Biochemist: The target is a DksA C4-type domain-containing protein from Candidatus Diapherotrites.

Target sequence: MDEWERRKLDMIRRGHKNRVEYLESLKEKVLPSQIKRIQQNDKSVKKDLVLAHWMDWDTLYEWSQTLKVNAKGADCILCDKEMPNGMTINDKFVCENCFLKIKNME

Starting minibinder: GKKRVKVEYLPGIQFLNPEELEILRKEEVSEEELEKIYEKAKKRTLRKARKYLKEKGKYSEKEIERKLKEMKELYELAMEKGLKEFREKLKQ

Co-folded model of the target and the binder:
Amino acid sequence: MDEWERRKLDMIRRGHKNRVEYLESLKEKVLPSQIKRIQQNDKSVKKDLVLAHWMDWDTLYEWSQTLKVNAKGADCILCDKEMPNGMTINDKFVCENCFLKIKNME
Amino acid sequence: GKKRVKVEYLPGIQFLNPEELEILRKEEVSEEELEKIYEKAKKRTLRKARKYLKEKGKYSEKEIERKLKEMKELYELAMEKGLKEFREKLKQ
Repeated sequence: MDEWERRKLDMIRRGHKNRVEYLESLKEKVLPSQIKRIQQNDKSVKKDLVLAHWMDWDTLYEWSQTLKVNAKGADCILCDKEMPNGMTINDKFVCENCFLKIKNME
Repeated sequence: GKKRVKVEYLPGIQFLNPEELEILRKEEVSEEELEKIYEKAKKRTLRKARKYLKEKGKYSEKEIERKLKEMKELYELAMEKGLKEFREKLKQ
């Protein structure tokens, strides 16, 4: 049994199944680059996240170790290029490169 | 509106600036306050997206407006999902 499975079962046993559901949905809400930084144990990413009050770093880190960042490409609506990473909502894909460049514009 | 809770990670929150993120980290908010934050971030994001697309220099004004409309729709769907998730949390 890996560490994430053990933490998940412990949360369920303590009556916190909703916390497990939160974490399982989190992969759709966090940027691929943020997932990679969590996987690398880079705690500085916390400044870019809004985490639930009960979320400790070790739980987040172990959860991230079970994830594979999707490498399958999609066409970005902004740059029109097939890009490996980004956000998709209702079949509209914005690549992370365009997203970050826009976010960092003055 | 009148009920205030602490925000958890929601759809569309990635568009917030550091000041807005800090508010959500430190404060409880109402649905109305969250909606205002989402709207402010939407307006800022679309303004910046227009500037980004113009600076690339390869799109006509019609193409830029079409892309901005798609970006607006994407953001509004994320906002709608985020407010829905927030309302479900208020019921808990």

Structural biologist: Every structure and binding outcome here is a prediction from a modelled interface, not a measurement.

Biochemist: The first candidate makes L24N and A49W, where the binder's Leu24 touches target Val50 and its Ala49 touches target Ile102. What happens to affinity?

Structural biologist: Predicted affinity falls sharply, so the starting design remains the incumbent. No reliable bound arrangement emerges. Asparagine may spoil a hydrophobic contact, or tryptophan may be too bulky.

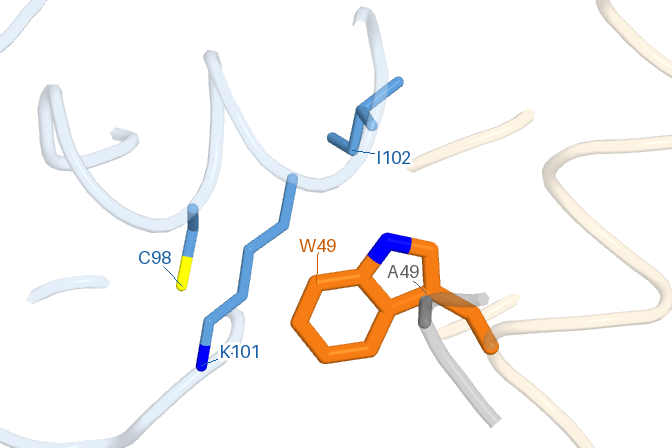
A49W near target Cys98, Lys101 and Ile102, with the old side chain gray, the new one orange and target residues blue. Throughout, dashed lines are the polar contacts of just the one model drawn; only those that persist from model to model count as bonds in the text.

Biochemist: Take R47K, K48F and E55M. Arg47 grazes target Glu106, Glu55 touches target Met105, and Lys48 lies against target Ile102 and Met105 while hydrogen-bonding to nearby backbone. Gain, loss or neutral?

Structural biologist: Neutral, as modelled, so none is kept. Phenylalanine preserves the packing without the hydrogen bonds, Lys47 has no stable partner and Met55 only brushes the target. Packing may be what matters at position 48.

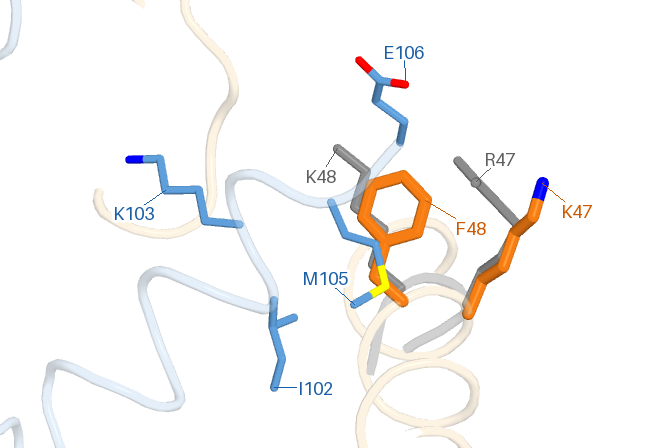
K48F and R47K beside target Ile102, Lys103, Met105 and Glu106.

Biochemist: V7A and P11S replace a valine grazing target Val50 and a proline resting on target Lys29. Which binds more tightly, candidate or incumbent?

Structural biologist: The candidate is predicted to, and becomes the incumbent. Both new residues only skim the target, while binder Leu21 gains contact with target Val50 and binder Gln14 loses a hydrogen bond. The loop may settle differently, but neither replacement can be credited alone.

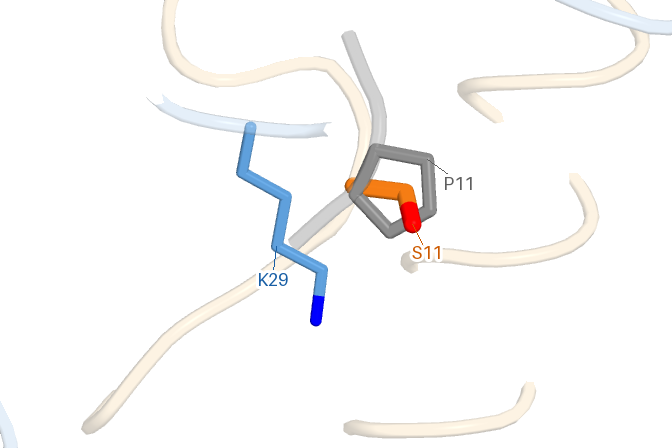
P11S beside target Lys29.

Biochemist: How does L77D affect affinity? The leucine lies against target Asn90.

Structural biologist: There is no discernible predicted effect, and the incumbent stays. Aspartate keeps the contact and adds a hydrogen bond, perhaps only repaying the cost of shedding water.

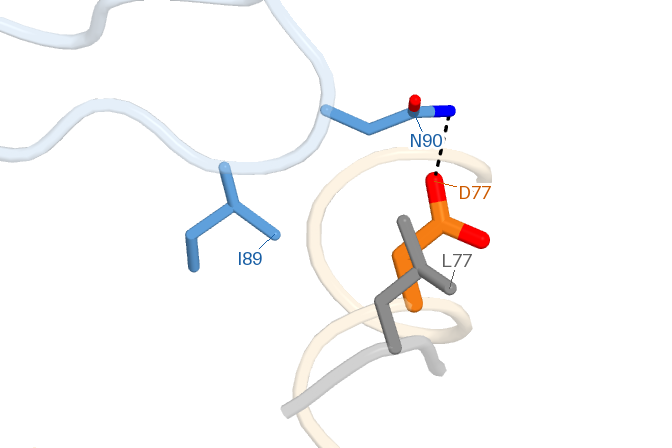
L77D near target Ile89 and Asn90.

Biochemist: How would you label E70Q, where the glutamate brushes target Ile77 and Lys92?

Structural biologist: Neutral in the prediction, and not kept. Glutamine sits more closely against both, apparently to little benefit.

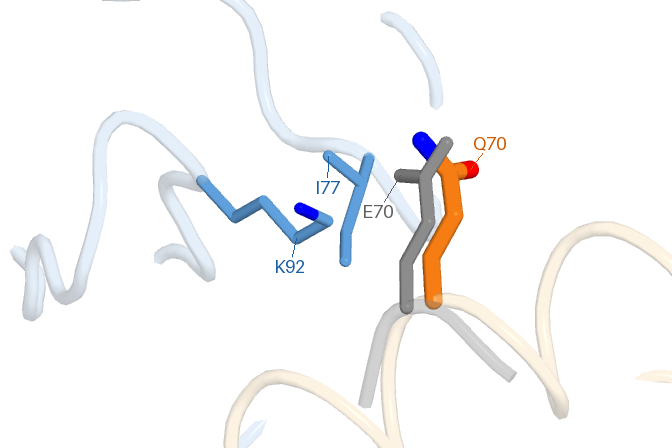
E70Q with target Ile77 and Lys92.

Biochemist: Compare K56R, L77M and A78G with the incumbent, whose Lys56 has no stable partner, Leu77 touches target Asn90 and Ala78 grazes target Ile89.

Structural biologist: Their predicted binding is equivalent, so the incumbent stands. Met77 and Gly78 keep similar contacts. Arg56 reaches target Cys79 but also approaches target Lys81, whose like charge may cancel any benefit.

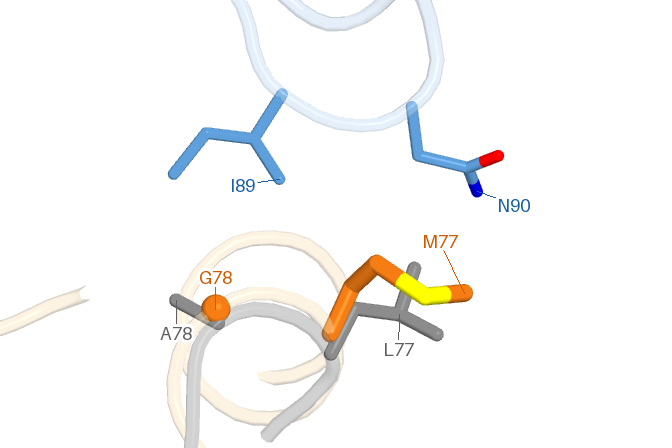
L77M and A78G near target Ile89 and Asn90.

Biochemist: What does S11E do to affinity? The serine only skims target Lys29.

Structural biologist: Nothing discernible is predicted, so serine stays. Glutamate merely brushes target Lys29 and Ile89, probably too loosely for its charge to help.

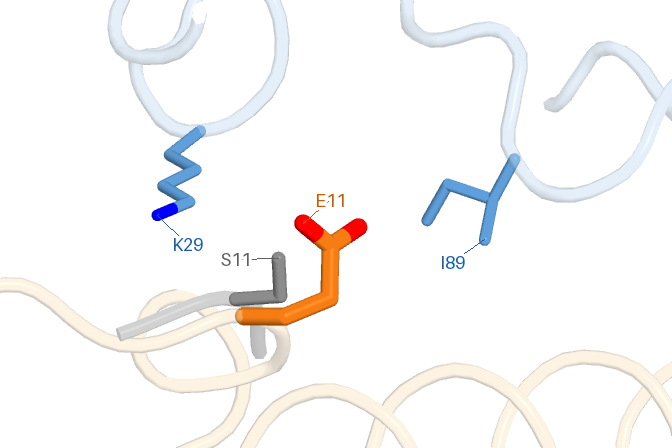
S11E near target Lys29 and Ile89.

Biochemist: L53I changes a leucine resting on target Leu78. Gain, loss or neutral?

Structural biologist: Computed as neutral, and leucine stays. Isoleucine covers the same residue, suggesting that either hydrophobic shape fits.

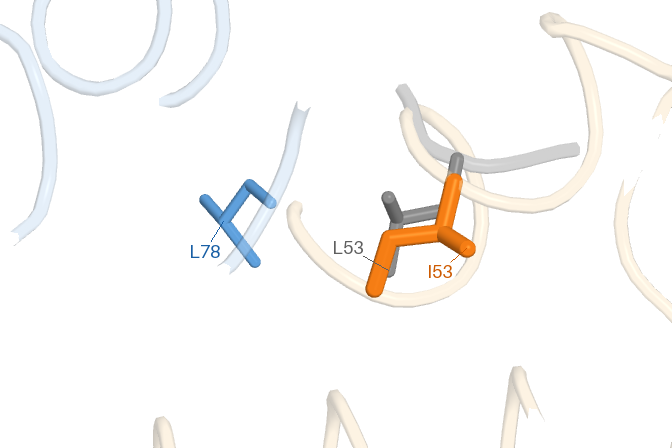
L53I against target Leu78.

Biochemist: Now A7P, Q14L and L90M. Ala7 grazes target Val50, and Leu90 has no lasting contact. Gln14 touches target Met87 and Phe99, its backbone bonding to target Lys103. Which design binds more tightly?

Structural biologist: Neither, by prediction, so the incumbent remains. None of the new residues holds a contact, though binder Leu77 picks up target Ile89. The contacts don't explain why losing Gln14 costs so little.

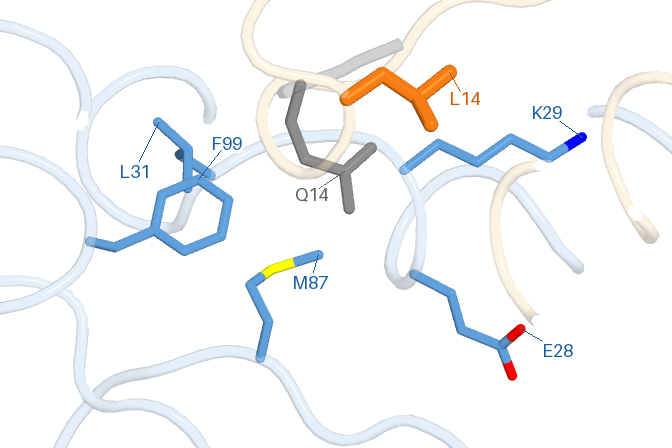
Q14L with target Lys29, Leu31, Met87 and Phe99.

Biochemist: Evaluate R25F, K67Y and Q92S. Arg25 hydrogen-bonds to the target backbone at Lys47 and Leu49. Lys67 does so at Ile77 and Leu78, and pairs with target Asp80. The binder's Gln92 has no stable partner.

Structural biologist: Predicted affinity drops greatly, and the candidate is discarded. No dependable complex appears. Aromatic rings probably cannot reproduce the bonds from those long, positive side chains, though the replacements' effects can't be separated.

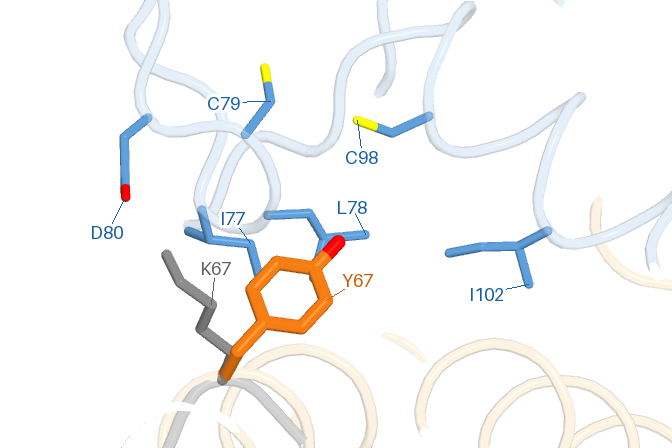
K67Y, with the variant laid onto the earlier design's pose, near target Ile77, Leu78 and Asp80.

Biochemist: What label do R47N, K48R and K67R get? In the incumbent, Arg47 bonds to the target backbone at Glu106, Lys48 at Lys103 and Met105, and Lys67 at Ile77 and Leu78.

Structural biologist: Predicted neutral, so none carries forward. Asn47 loses contact, but Arg48 preserves the lysine's interactions, and Arg67 still holds target Leu78 and Asp80. Keeping long, positive donors seems sufficient.

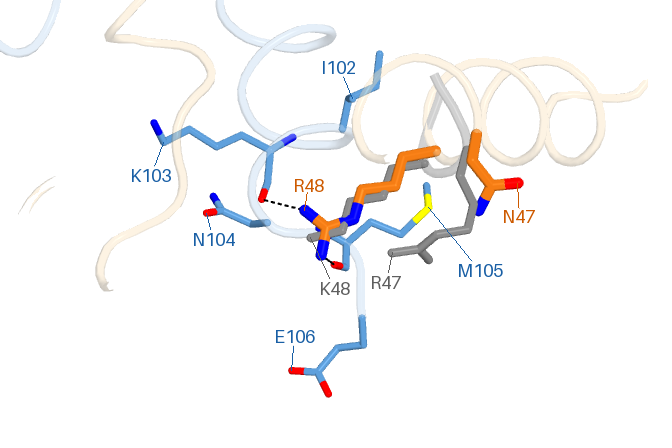
K48R and R47N beside target Ile102, Lys103, Met105 and Glu106.

Biochemist: Consider A7P, E8K and Y9F. Ala7 brushes target Val50, Glu8 touches target Ala52, and Tyr9 rests on target Tyr22 and Lys29. Which is tighter, candidate or incumbent?

Structural biologist: The incumbent, as modelled, and it stays. Pro7 and Lys8 make no lasting contact, while Phe9 lies against target Tyr22 and Val50 through Ala52. Binder Leu24 loses its packing and Arg25 its hydrogen bonds, so a shifted loop may be disturbing the neighboring helix.

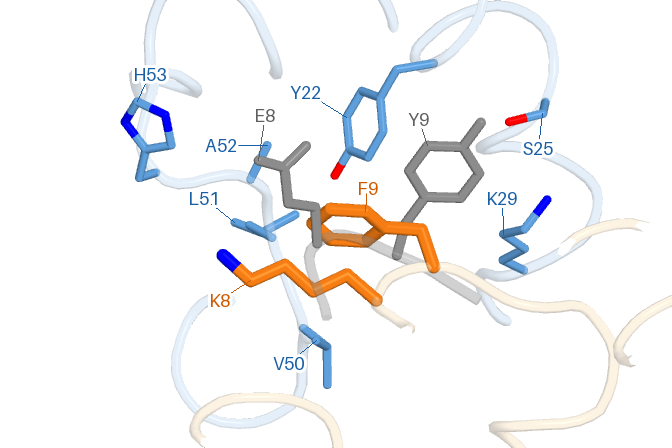
Y9F and E8K near target Tyr22, Lys29, Val50 and Ala52.

Biochemist: What is the effect of Y9T alone, replacing that same ring against target Tyr22 and Lys29?

Structural biologist: Predicted affinity increases, giving a new incumbent. Thr9 hydrogen-bonds to target Tyr22 and the backbone of Val50, and nestles against target Leu26 and Lys29. Its backbone also pairs with that of Val50. A small hydroxyl-bearing side chain probably lets the chains approach closely.

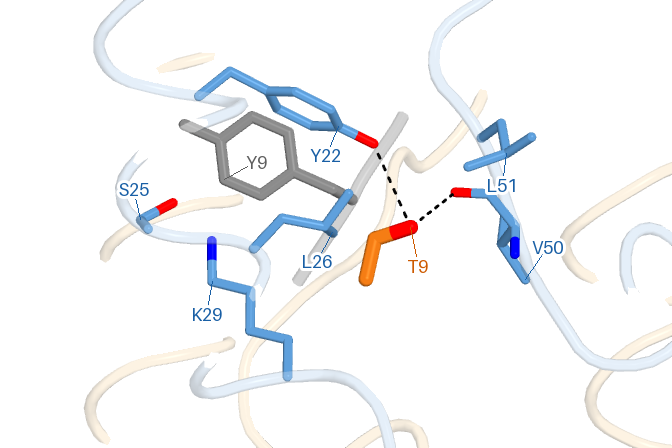
Y9T among target Tyr22, Leu26, Lys29 and Val50.

Biochemist: E70A trims the glutamate grazing target Ile77 and Lys92. Gain, loss or neutral?

Structural biologist: Neutral by computation, and not adopted. Alanine grazes the same residues, again suggesting that this side chain contributes little.

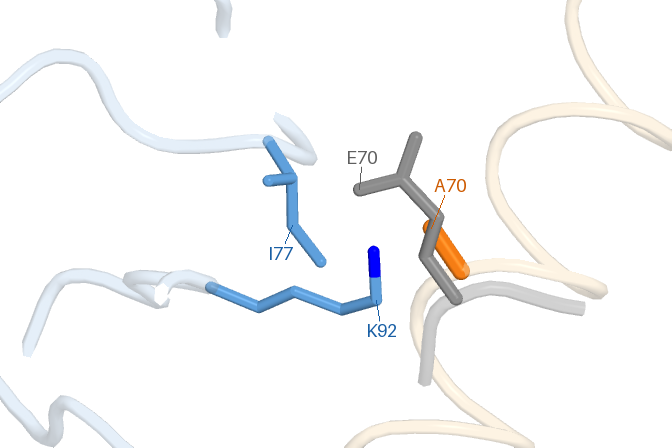
E70A near target Ile77 and Lys92.

Biochemist: How does E8K with E70G compare with the incumbent? Glu8 now touches target Tyr22 and Ala52, while Glu70 still skims target Ile77 and Lys92.

Structural biologist: The incumbent is expected to bind more tightly, and remains. Gly70 keeps the light contacts, but Lys8 shifts toward target Val50 and Leu51. Binder Thr9 loses its backbone pairing with that valine, and Leu24 loses contact with it. Lysine may displace the loop, although glycine could also weaken its own helix.

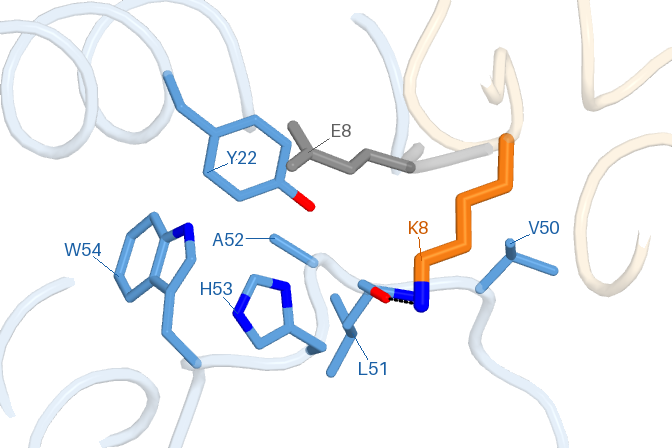
E8K near target Tyr22, Val50, Leu51 and Ala52.

Biochemist: Evaluate I13M, K56M and L77D. Ile13 touches target Val50, Lys56 lacks a stable partner, and Leu77 meets target Asn90.

Structural biologist: Modelled affinity rises, and this becomes the incumbent. Met13 stays on target Val50, Met56 reaches target Cys79, and Asp77 hydrogen-bonds to target Asn90. Met56 may offer the earlier arginine's reach without its repulsion. L77D alone is neutral in an earlier design, but the credit here can't be assigned.

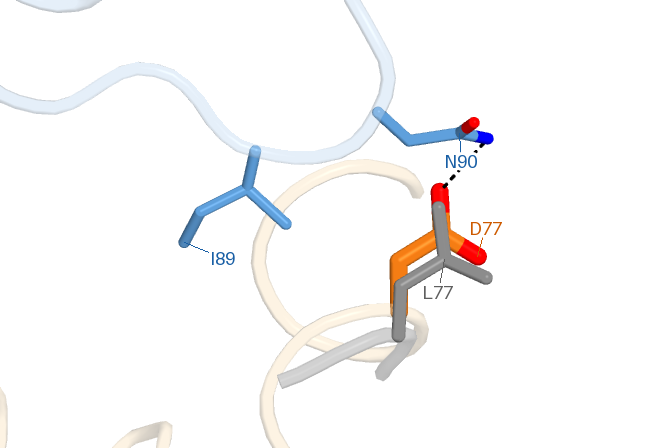
L77D beside target Ile89 and Asn90.

Biochemist: Label L24N, R25Q and K51R. Leu24 rests on target Val50, Arg25 bonds to the target backbone at Lys47 and Leu49, and Lys51 touches target Met105.

Structural biologist: A large predicted loss, so the incumbent holds. Asn24 loses contact and Gln25 only brushes target Val50, while Arg51 keeps its contact and adds a bond to the backbone of target Glu106. Binder Gln14 and Leu16 also lose bonds to target Lys103. Releasing the first helix probably outweighs the added bond.

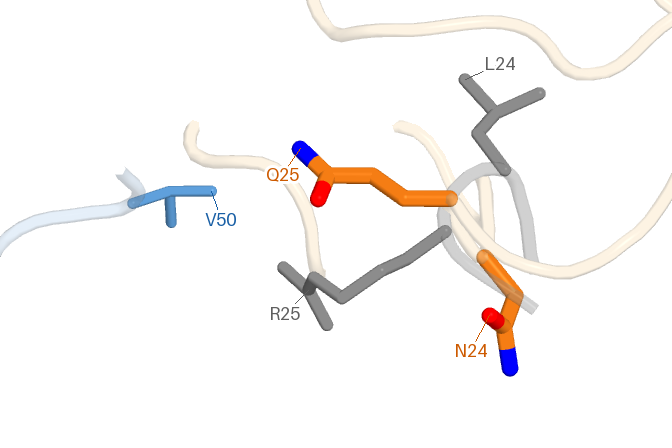
R25Q and L24N near target Val50, with the old binder laid onto the new pose.

Biochemist: Which design is best overall?

Structural biologist: The one carrying V7A, Y9T, P11S, I13M, K56M and L77D. It is predicted to bind far better than the start, with a confidently modelled interface.

Final sequence: GKKRVKAETLSGMQFLNPEELEILRKEEVSEEELEKIYEKAKKRTLRKARKYLKEMGKYSEKEIERKLKEMKELYEDAMEKGLKEFREKLKQ

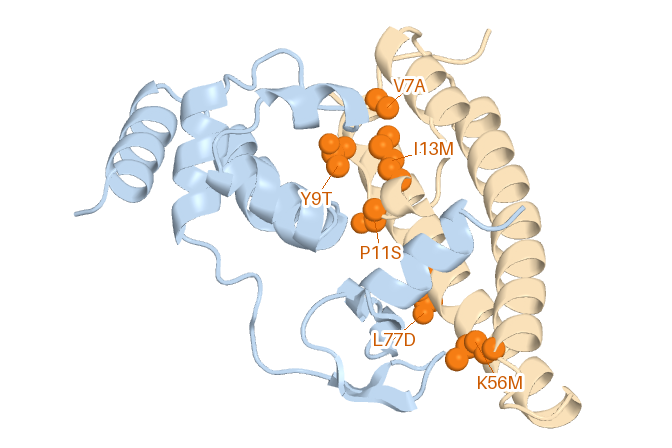
The final complex, with the target pale blue, the binder pale orange and side chains that differ from the start as orange spheres.

Biochemist: What does this target want from a binder?

Structural biologist: The predictions favor a close fit around target Tyr22 and Val50: threonine at binder position 9, hydrophobic side chains at 13, 21 and 24, and Arg25 reaching the target backbone. The favored design also sets its Ala49 and Tyr52 against target Ile102, its nonpolar Leu53 and Met56 against target Leu78 and Cys79, and a positive side chain at 67 beside target Asp80. Binder positions 11, 47, 48, 70 and 77 appear more tolerant.

The predictions disfavor candidates with lysine at 8, asparagine at 24, loss of arginine at 25, or bulky aromatics at 49 or 67, though each warning comes from replacements made in combination.